# Side-chain swaps in a minibinder against a RelE/ParE family toxin

The binder covered an acidic, largely helical surface of its target, a type II toxin-antitoxin system RelE/ParE family toxin from Oxalobacteraceae, and reached onto neighbouring loops.

Target sequence: MISLLITPSAQNDLDELWDIDEDSAAEIETALEEISHDATLMGRLTERRFRHVPAPSFDTDRFVALWQKGLNLYRLKFWDWQGGIVPYRVIYAHNPTTDTMYVLAVVSREFNYDIRHPIVTRVRTEYERLGIPTY

Starting binder, 71 residues: QRAEEERLEEILEEILFLKRLYAALDNGGDFRDFSPSEFEFFARGNYDSPEAILARWRELWREERKIKKAQ

In silico complex, binder last:
């Protein structure tokens, strides 16, 4: 039984997105609600390159740069109802000890996963605060 | 408080239903996975096009946001 939780800082990211791109925010939240109501989809969030269809759809992959440092971090990409790319990504962590998924950030697709970016510092701080194991 | 929580649950249930319905319409009207009560709800004409589904989806998310902002 896996739980999906949105951290306060990720909720702030979503609230800001609602102000600037309402349809993208709604599509991300629709995907997150579908995931949270389907134990099979929740279980697949730790898979490499899992893609869920139909639209609004998403796929998963590891956050490779931080995964290689022992952080259990992933990202979601999204596609809208017409199959267009949603220009935002969700960063999430899995805590296998508590069987909990934490949404940690919503970022522009231009984020480019640079580990020096300030949002990475925020994500790592939240990861540590949440007590998620480092491997 | 309780009525708002029940409405939020109804909103999310309908949003997830709209996703299933949109997929069925986009796939040539394949409704084999829908229950008889879901067919009756659909048959009332509330969801007769992809555009109608998206309009309802936006309406539901706007209502959800209003409820959460009021909390």
């Amino acid at each position: 039984m896996i739980s999906l939780l949105i951290t306060p800082s990720a909720q702030n990211d979503l609230d800001e997105l609602w102000d600037i791109d309402e349809d993208s925010a709604a599509e991300i939240e629709t995907a997150l609600e579908e995931i949270s109501h389907d134990a099979t989809l929740m279980g697949r969030l730790t898979e490499r390159r899992f893609r869920h269809v139909p639209a609004p759809s998403f796929d998963t992959d590891r956050f490779v740069a931080l995964w290689q440092k022992g952080l259990n971090l992933y990202r979601l990409k999204f596609w809208d109802w017409q199959g267009g790319i949603v220009p935002y990504r969700v960063i999430y962590a899995h805590n296998p000890t508590t069987d909990t998924m934490y949404v940690l950030a919503v970022v522009s697709r231009e984020f480019n996963y640079d580990i020096r970016h300030p949002i990475v510092t925020r994500v790592r701080t939240e990861y540590e605060r949440l007590g998620i194991p480092t491997y | 408080q309780r009525a708002e929580e029940e409405r939020l649950e109804e909103i999310l249930e309908e949003i997830l239903f709209l996703k299933r319905l949109y997929a069925a319409l986009d796939n040539g009207g394949d409704f084999r996975d829908f229950s008889p009560s879901e067919f009756e709800f659909f048959a009332r004409g509330n969801y007769d096009s992809p555009e109608a589904i998206l309009a309802r989806w936006r309406e539901l998310w706007r209502e959800e946001r209003k409820i959460k902002k009021a909390q």

The helical part of the site ran from target D15 to H37, and the loops supplied P54, A55, P56, W81 and Q82. The binder faced it with helices 1 and 3. All structures here were computed, and every verdict on binding was a prediction from a modelled interface, not a measurement. Each variant was made from, and compared with, the best design so far, called the template.

1. L16->V and K19->R changed binder helix 1. L16 had rested against target E34 and H37, while K19 had touched target W81, formed a salt bridge with E34 and hydrogen-bonded to the backbone of P54 and P56. According to the structural model, the pair decreased binding. Valine no longer reached H37, and arginine lost the backbone bonds, though it gained a salt bridge to target E27 and a hydrogen bond to T30. Either loss may have outweighed those gains.

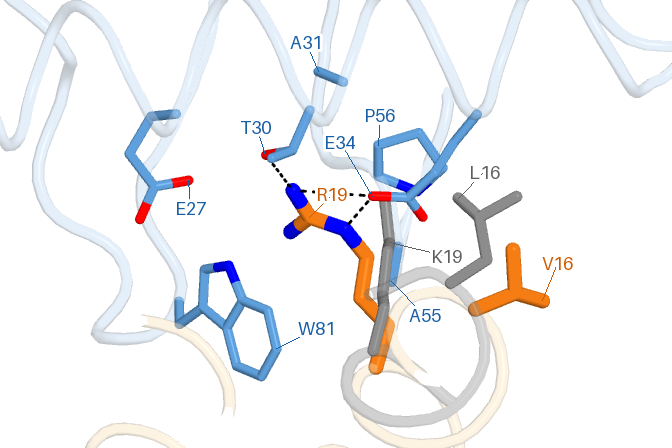
K19->R and L16->V near target E27, T30, E34 and P56, with old side chains gray, new ones orange and target residues blue. The close-ups each come from a single predicted structure, whose polar contacts are dashed; some don't hold up in repeat predictions, and the text doesn't count them.

2. L18->W, Y22->K, R58->H and W61->F came together. Binder L18 had grazed target W81, Y22 had leaned on it, and R58 had paired with target D23. W61 had covered target W18, A26, E29 and T30, hydrogen-bonding to the threonine. Checked in silico, the variant looked like a large downgrade. It had no reliable bound arrangement. Phenylalanine cannot donate tryptophan's hydrogen bond, one possible cause among several.

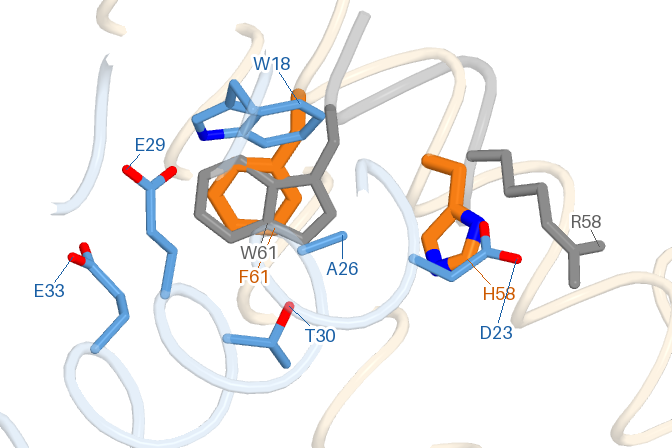
W61->F and R58->H with target W18, D23, A26, E29 and T30.

3. L16->A shortened the binder leucine that lay against target E34 and H37. Predicted affinity was severely compromised, and the binder could not be placed with confidence. A lone methyl group probably fell short of the surface that leucine had covered.

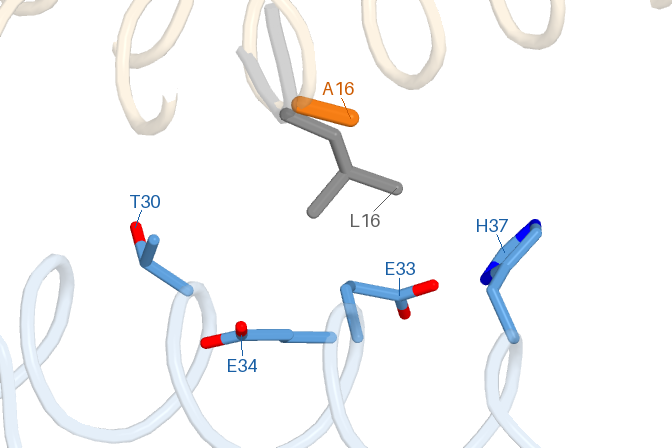
L16->A laid onto the template's pose, beside target E33, E34 and H37.

4. W57->L replaced a helix 3 tryptophan that had contacted target A26, E27 and W81 and hydrogen-bonded to T30. According to the model, the swap sharply decreased binding, leaving no dependable complex. Leucine is hydrophobic too, so the missing features were probably the broad indole ring, its NH donor, or both.

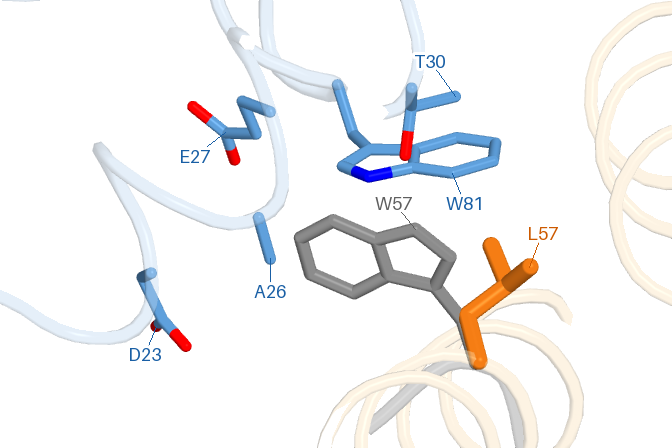
W57->L laid onto the template's pose, among target A26, E27, T30 and W81.

5. L18->I and R58->Y altered the binder's faint contact with target W81 and its salt bridge to target D23. In silico, this looked like a major downgrade. No trustworthy pose emerged. A neutral tyrosine could have suited the aspartate poorly, although its effect was not separated from the isoleucine's.

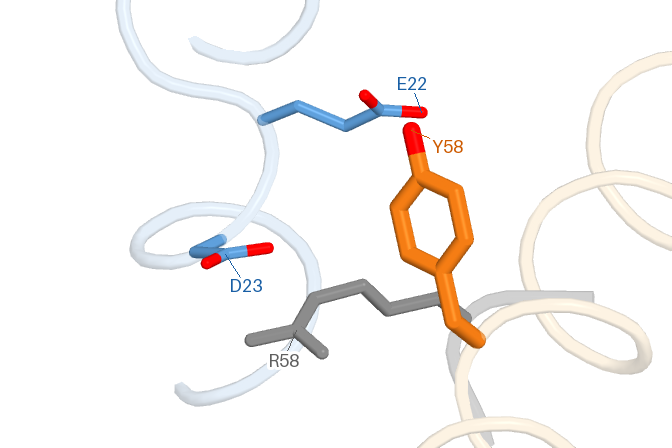
R58->Y laid onto the template's pose, next to target E22 and D23.

6. L16->I and K19->R revisited the leucine on target E34 and H37 and the lysine between target E34 and the loops. Predicted affinity was compromised. Isoleucine only brushed E34 and missed H37, while arginine kept the salt bridge but not the backbone bonds. Like valine, isoleucine branches close to the backbone and may have lacked leucine's reach, but both had come with K19->R, so the cause stayed uncertain.

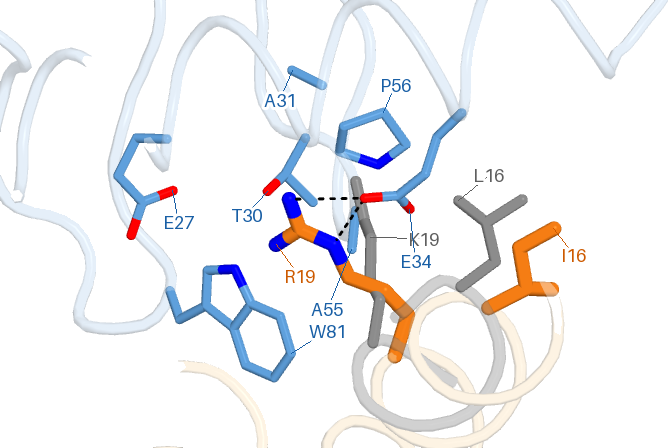
K19->R and L16->I with target E34, A55, P56 and W81.

7. I15->E, L16->Q, Y22->F and R62->I were combined. On the target, I15 had touched T30, L16 had touched E34 and H37, Y22 had met W81, and R62 had paired with E22. According to the structural model, binding decreased greatly, with no credible placement. Adding a negative charge and removing a positive one probably suited this acidic surface badly, and losing L16 may have added to the cost.

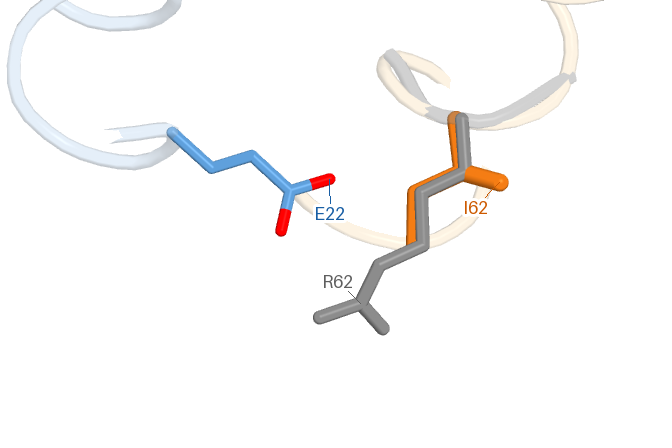
R62->I laid onto the template's pose, opposite target E22.

8. L12->I and W57->I changed the leucine on target E33 and the tryptophan spanning target A26, E27, T30 and W81. Checked in silico, the pair looked like a steep downgrade. The bound geometry was unreliable. Given the result of W57->L, the lost tryptophan was the likelier cause.

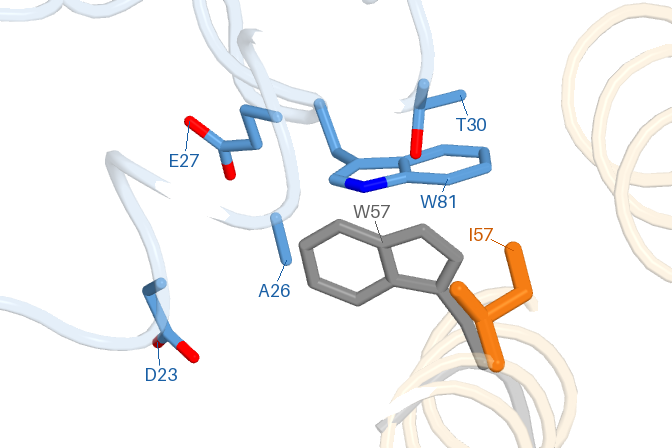
W57->I laid onto the template's pose, near target A26, E27, T30 and W81.

9. K19->M removed the charge from the residue linking target E34 to the backbone of P54 and P56. Predicted affinity was essentially unaltered, and the template kept its lysine. Methionine made none of those polar bonds but lay against target T30, E34, P56 and W81. This suggested that a long, flexible chain could compensate through packing, perhaps because it is easier to strip of water than a charged one.

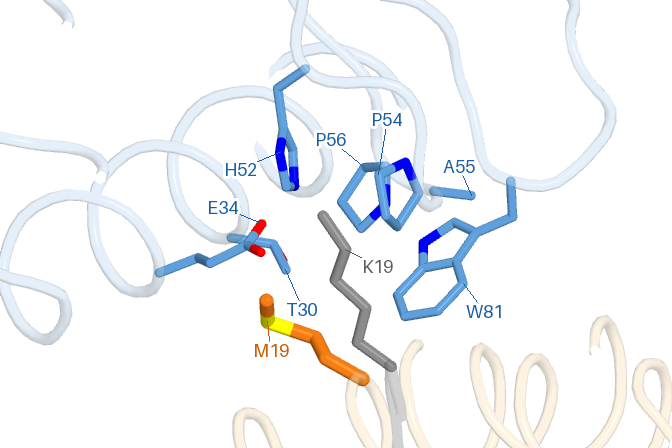
K19->M with target T30, E34, P54, P56 and W81.

10. W57->I alone replaced the ring that had bonded to target T30 and rested on A26, E27 and W81. According to the model, it strongly decreased binding, again without a reliable pose. This swap was therefore enough to account for variant 8, and it supported the inference that a smaller aliphatic group could not stand in for the indole.

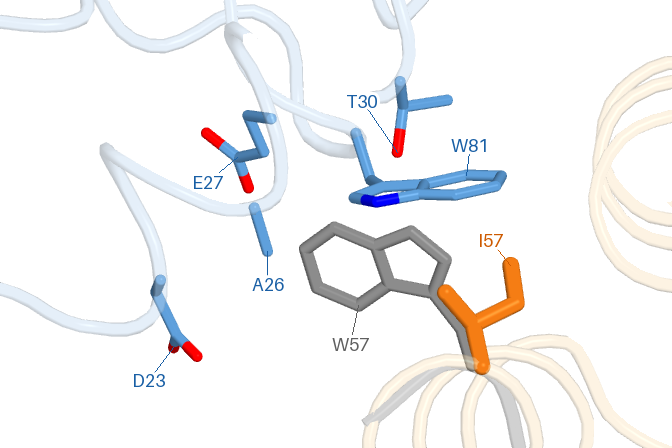
W57->I laid onto the template's pose, with target D23, A26, E27, T30 and W81.

11. A23->D put an acid in place of the helix 1 alanine that touched target P54. In silico, it looked like an upgrade, and the variant became the template. The aspartate had no lasting contact with the target, and binder K19 lost its hydrogen bond to the backbone of target P56. The contacts did not explain the gain.

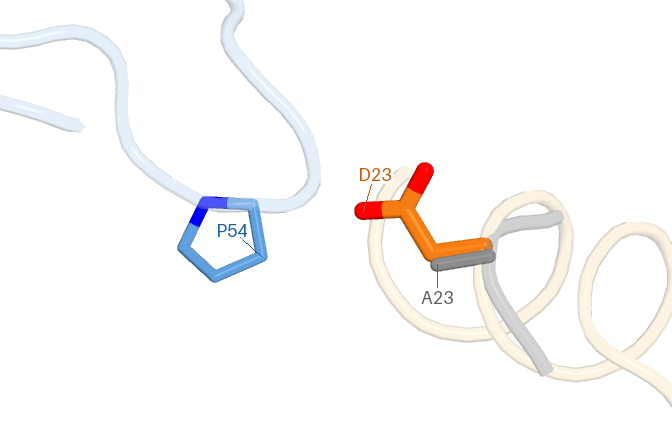
A23->D beside target P54.

12. L18->V, R58->H, R62->K and R65->W were made on the new template. Binder L18 had skimmed target W81. The arginines had formed salt bridges with target D23, E22 and D15, respectively, and R65 had also lain on target W18. Predicted affinity was heavily compromised, and no convincing complex formed in the model. Of the replacements only lysine is reliably positive, so weaker charge pairing was a plausible reason.

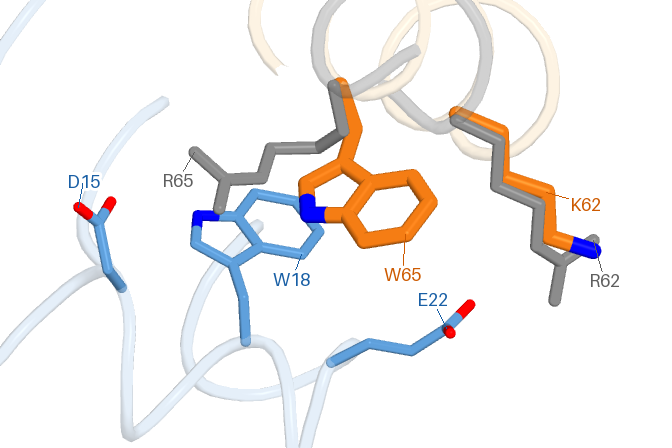
R65->W and R62->K laid onto the template's pose, facing target D15, W18 and E22.

13. K19->R, Y22->W, R62->N and R65->L involved both helices. In this template K19 touched target E34 and W81, and Y22 both rested on W81 and hydrogen-bonded to its backbone. R62 and R65 paired with target E22 and D15. According to the structural model, binding fell steeply. The binder's position was uncertain, but two salt bridges were no longer possible, and bulkier residues may have crowded W81.

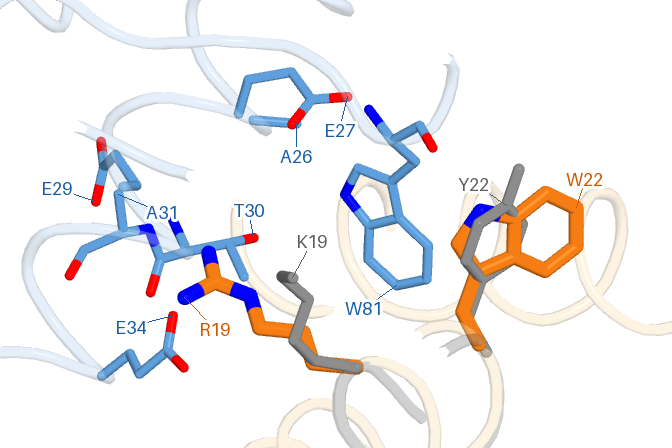
Y22->W and K19->R laid onto the template's pose, near target E27, T30, E34 and W81.

14. L12->I and L18->W replaced binder leucines that sat on target E33 and at the edge of target W81, respectively. Checked in silico, the pair looked like an upgrade, and both swaps were carried forward. I12 still sat on E33, the new tryptophan only grazed W81, and binder I15 lost its contact with target T30. These contacts offered no clear reason, and neither swap could be credited alone. Both had appeared in earlier losing variants, showing how companion swaps can obscure an acceptable change.

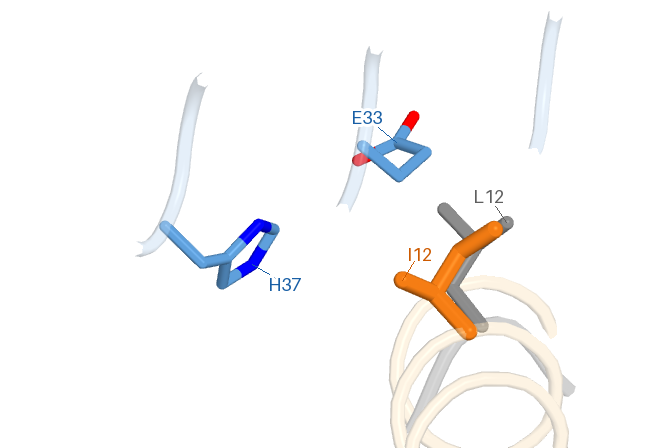
L12->I with target E33 and H37.

15. E13->Q neutralized a helix 1 glutamate that had no regular partner on the target. Predicted affinity stayed about the same, and the swap was not kept. Glutamine just reached target H37, so the position was probably too peripheral for its charge to matter much.

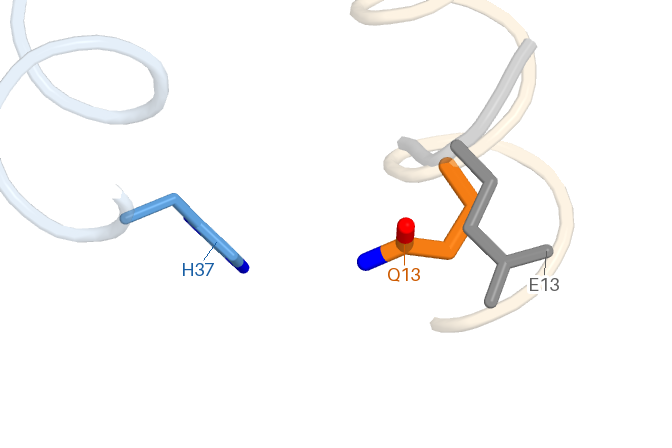
E13->Q beside target H37.

16. I12->T changed the binder isoleucine lying against target E33. According to the model, it greatly decreased binding, and no dependable pose remained. Threonine is branched like isoleucine but smaller and polar. Since leucine and isoleucine both served here, the position seemed to need hydrophobic bulk, perhaps against the carbon stem of the glutamate.

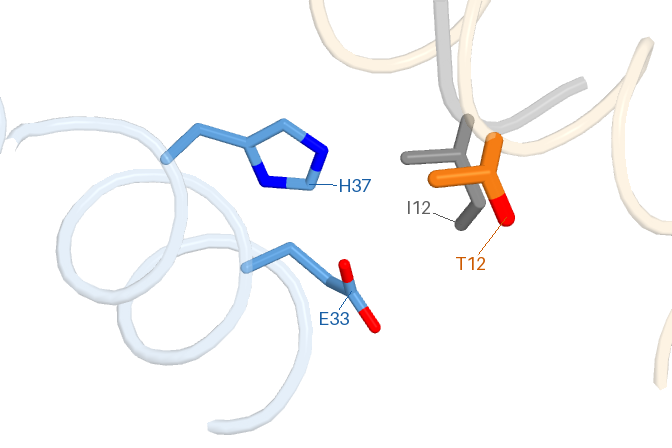
I12->T near target E33 and H37.

17. Y22->I, D23->F, L54->M and R65->Y were tried together. Binder Y22 and L54 had contacted target W81, and R65 had engaged target D15 and W18. Binder D23 by now touched target A55, close to the like charge of E34. In silico, the set looked like a large downgrade, with no secure placement. Losing the tyrosine's backbone hydrogen bond or the arginine's salt bridge could have contributed.

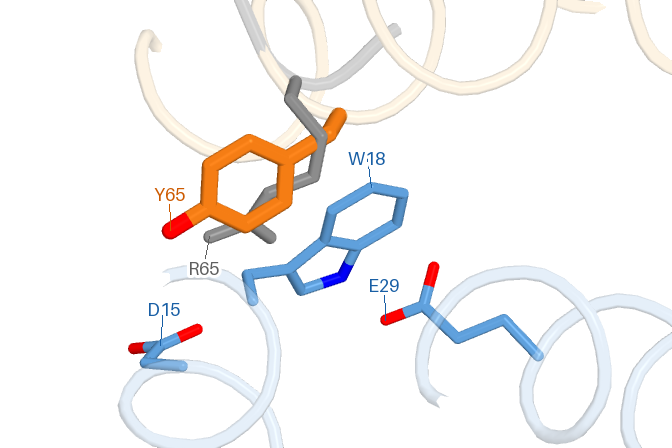
R65->Y with target D15, W18 and E29.

18. D23->S, L54->I, R58->K and K68->R were combined. Binder D23 had sat by target A55 and E34, L54 had touched target W81, R58 had paired with target D23, and K68 had lacked a stable contact. Predicted affinity improved, and all four swaps entered the template. Serine lightly touched target P54, I54 and K58 preserved their predecessors' contacts, and R68 stayed unengaged. Binder K19 regained hydrogen bonds to the backbone of target P54 and P56, while binder I53 lost contact with W81. Relief of repulsion near E34 may have helped, though no swap was isolated.

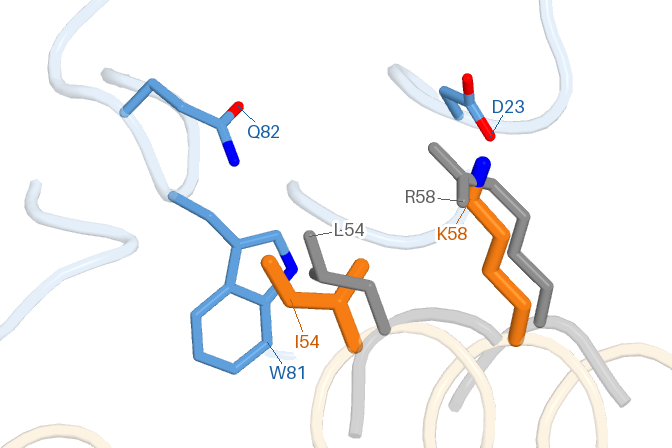
L54->I and R58->K with target D23, W81 and Q82.

19. L25->M in helix 1 and N46->K in a binder loop changed residues with no persistent target contact. According to the structural model, they left binding essentially unaffected, and the template stood. Neither new side chain engaged the target, suggesting that positive charge added away from the interface offered little.

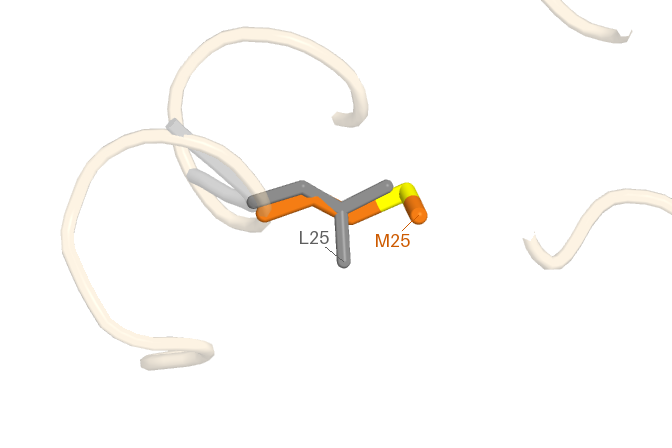
L25->M, with no target residue close enough to be drawn.

The best design was variant 18, whose predicted binding was far better than the starting binder's and whose interface was modelled with confidence. Relative to the start, it carried L12->I, L18->W, A23->S (by way of aspartate), L54->I, R58->K and K68->R.

Final binder: QRAEEERLEEIIEEILFWKRLYSALDNGGDFRDFSPSEFEFFARGNYDSPEAIIARWKELWREERKIRKAQ

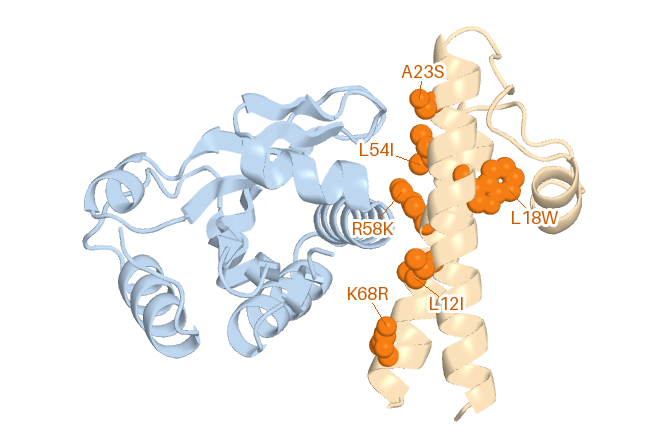
The whole final complex, with the target pale blue, the binder pale orange and side chains that differ from the start as orange spheres.

The predictions favored a binder with two tryptophans on helix 3, W57 and W61, both covering target A26 and hydrogen-bonding to target T30. Single swaps supported the need for W57, whereas W61 was changed only alongside other residues. Beside them, the predictions favored positive side chains at binder positions 58, 62 and 65, opposite target D23, E22 and D15. Either lysine or arginine served at 58.

On helix 1, they favored leucine or isoleucine at 12 against target E33, leucine at 16 reaching target H37, and lysine or methionine at 19 between target E34 and the loops. Binder Y22 and a leucine or isoleucine at 54 lay against target W81. Tryptophan at binder position 18 and serine at 23 belonged to the best design but made little direct contact.

The changes to avoid were aliphatic replacements for binder W57, a small polar residue at 12 and a shortened side chain at 16. Every variant that put arginine at 19, replaced Y22 or removed a positive charge from 58, 62 or 65 was also predicted to bind worse, although those swaps were only ever tested in combination.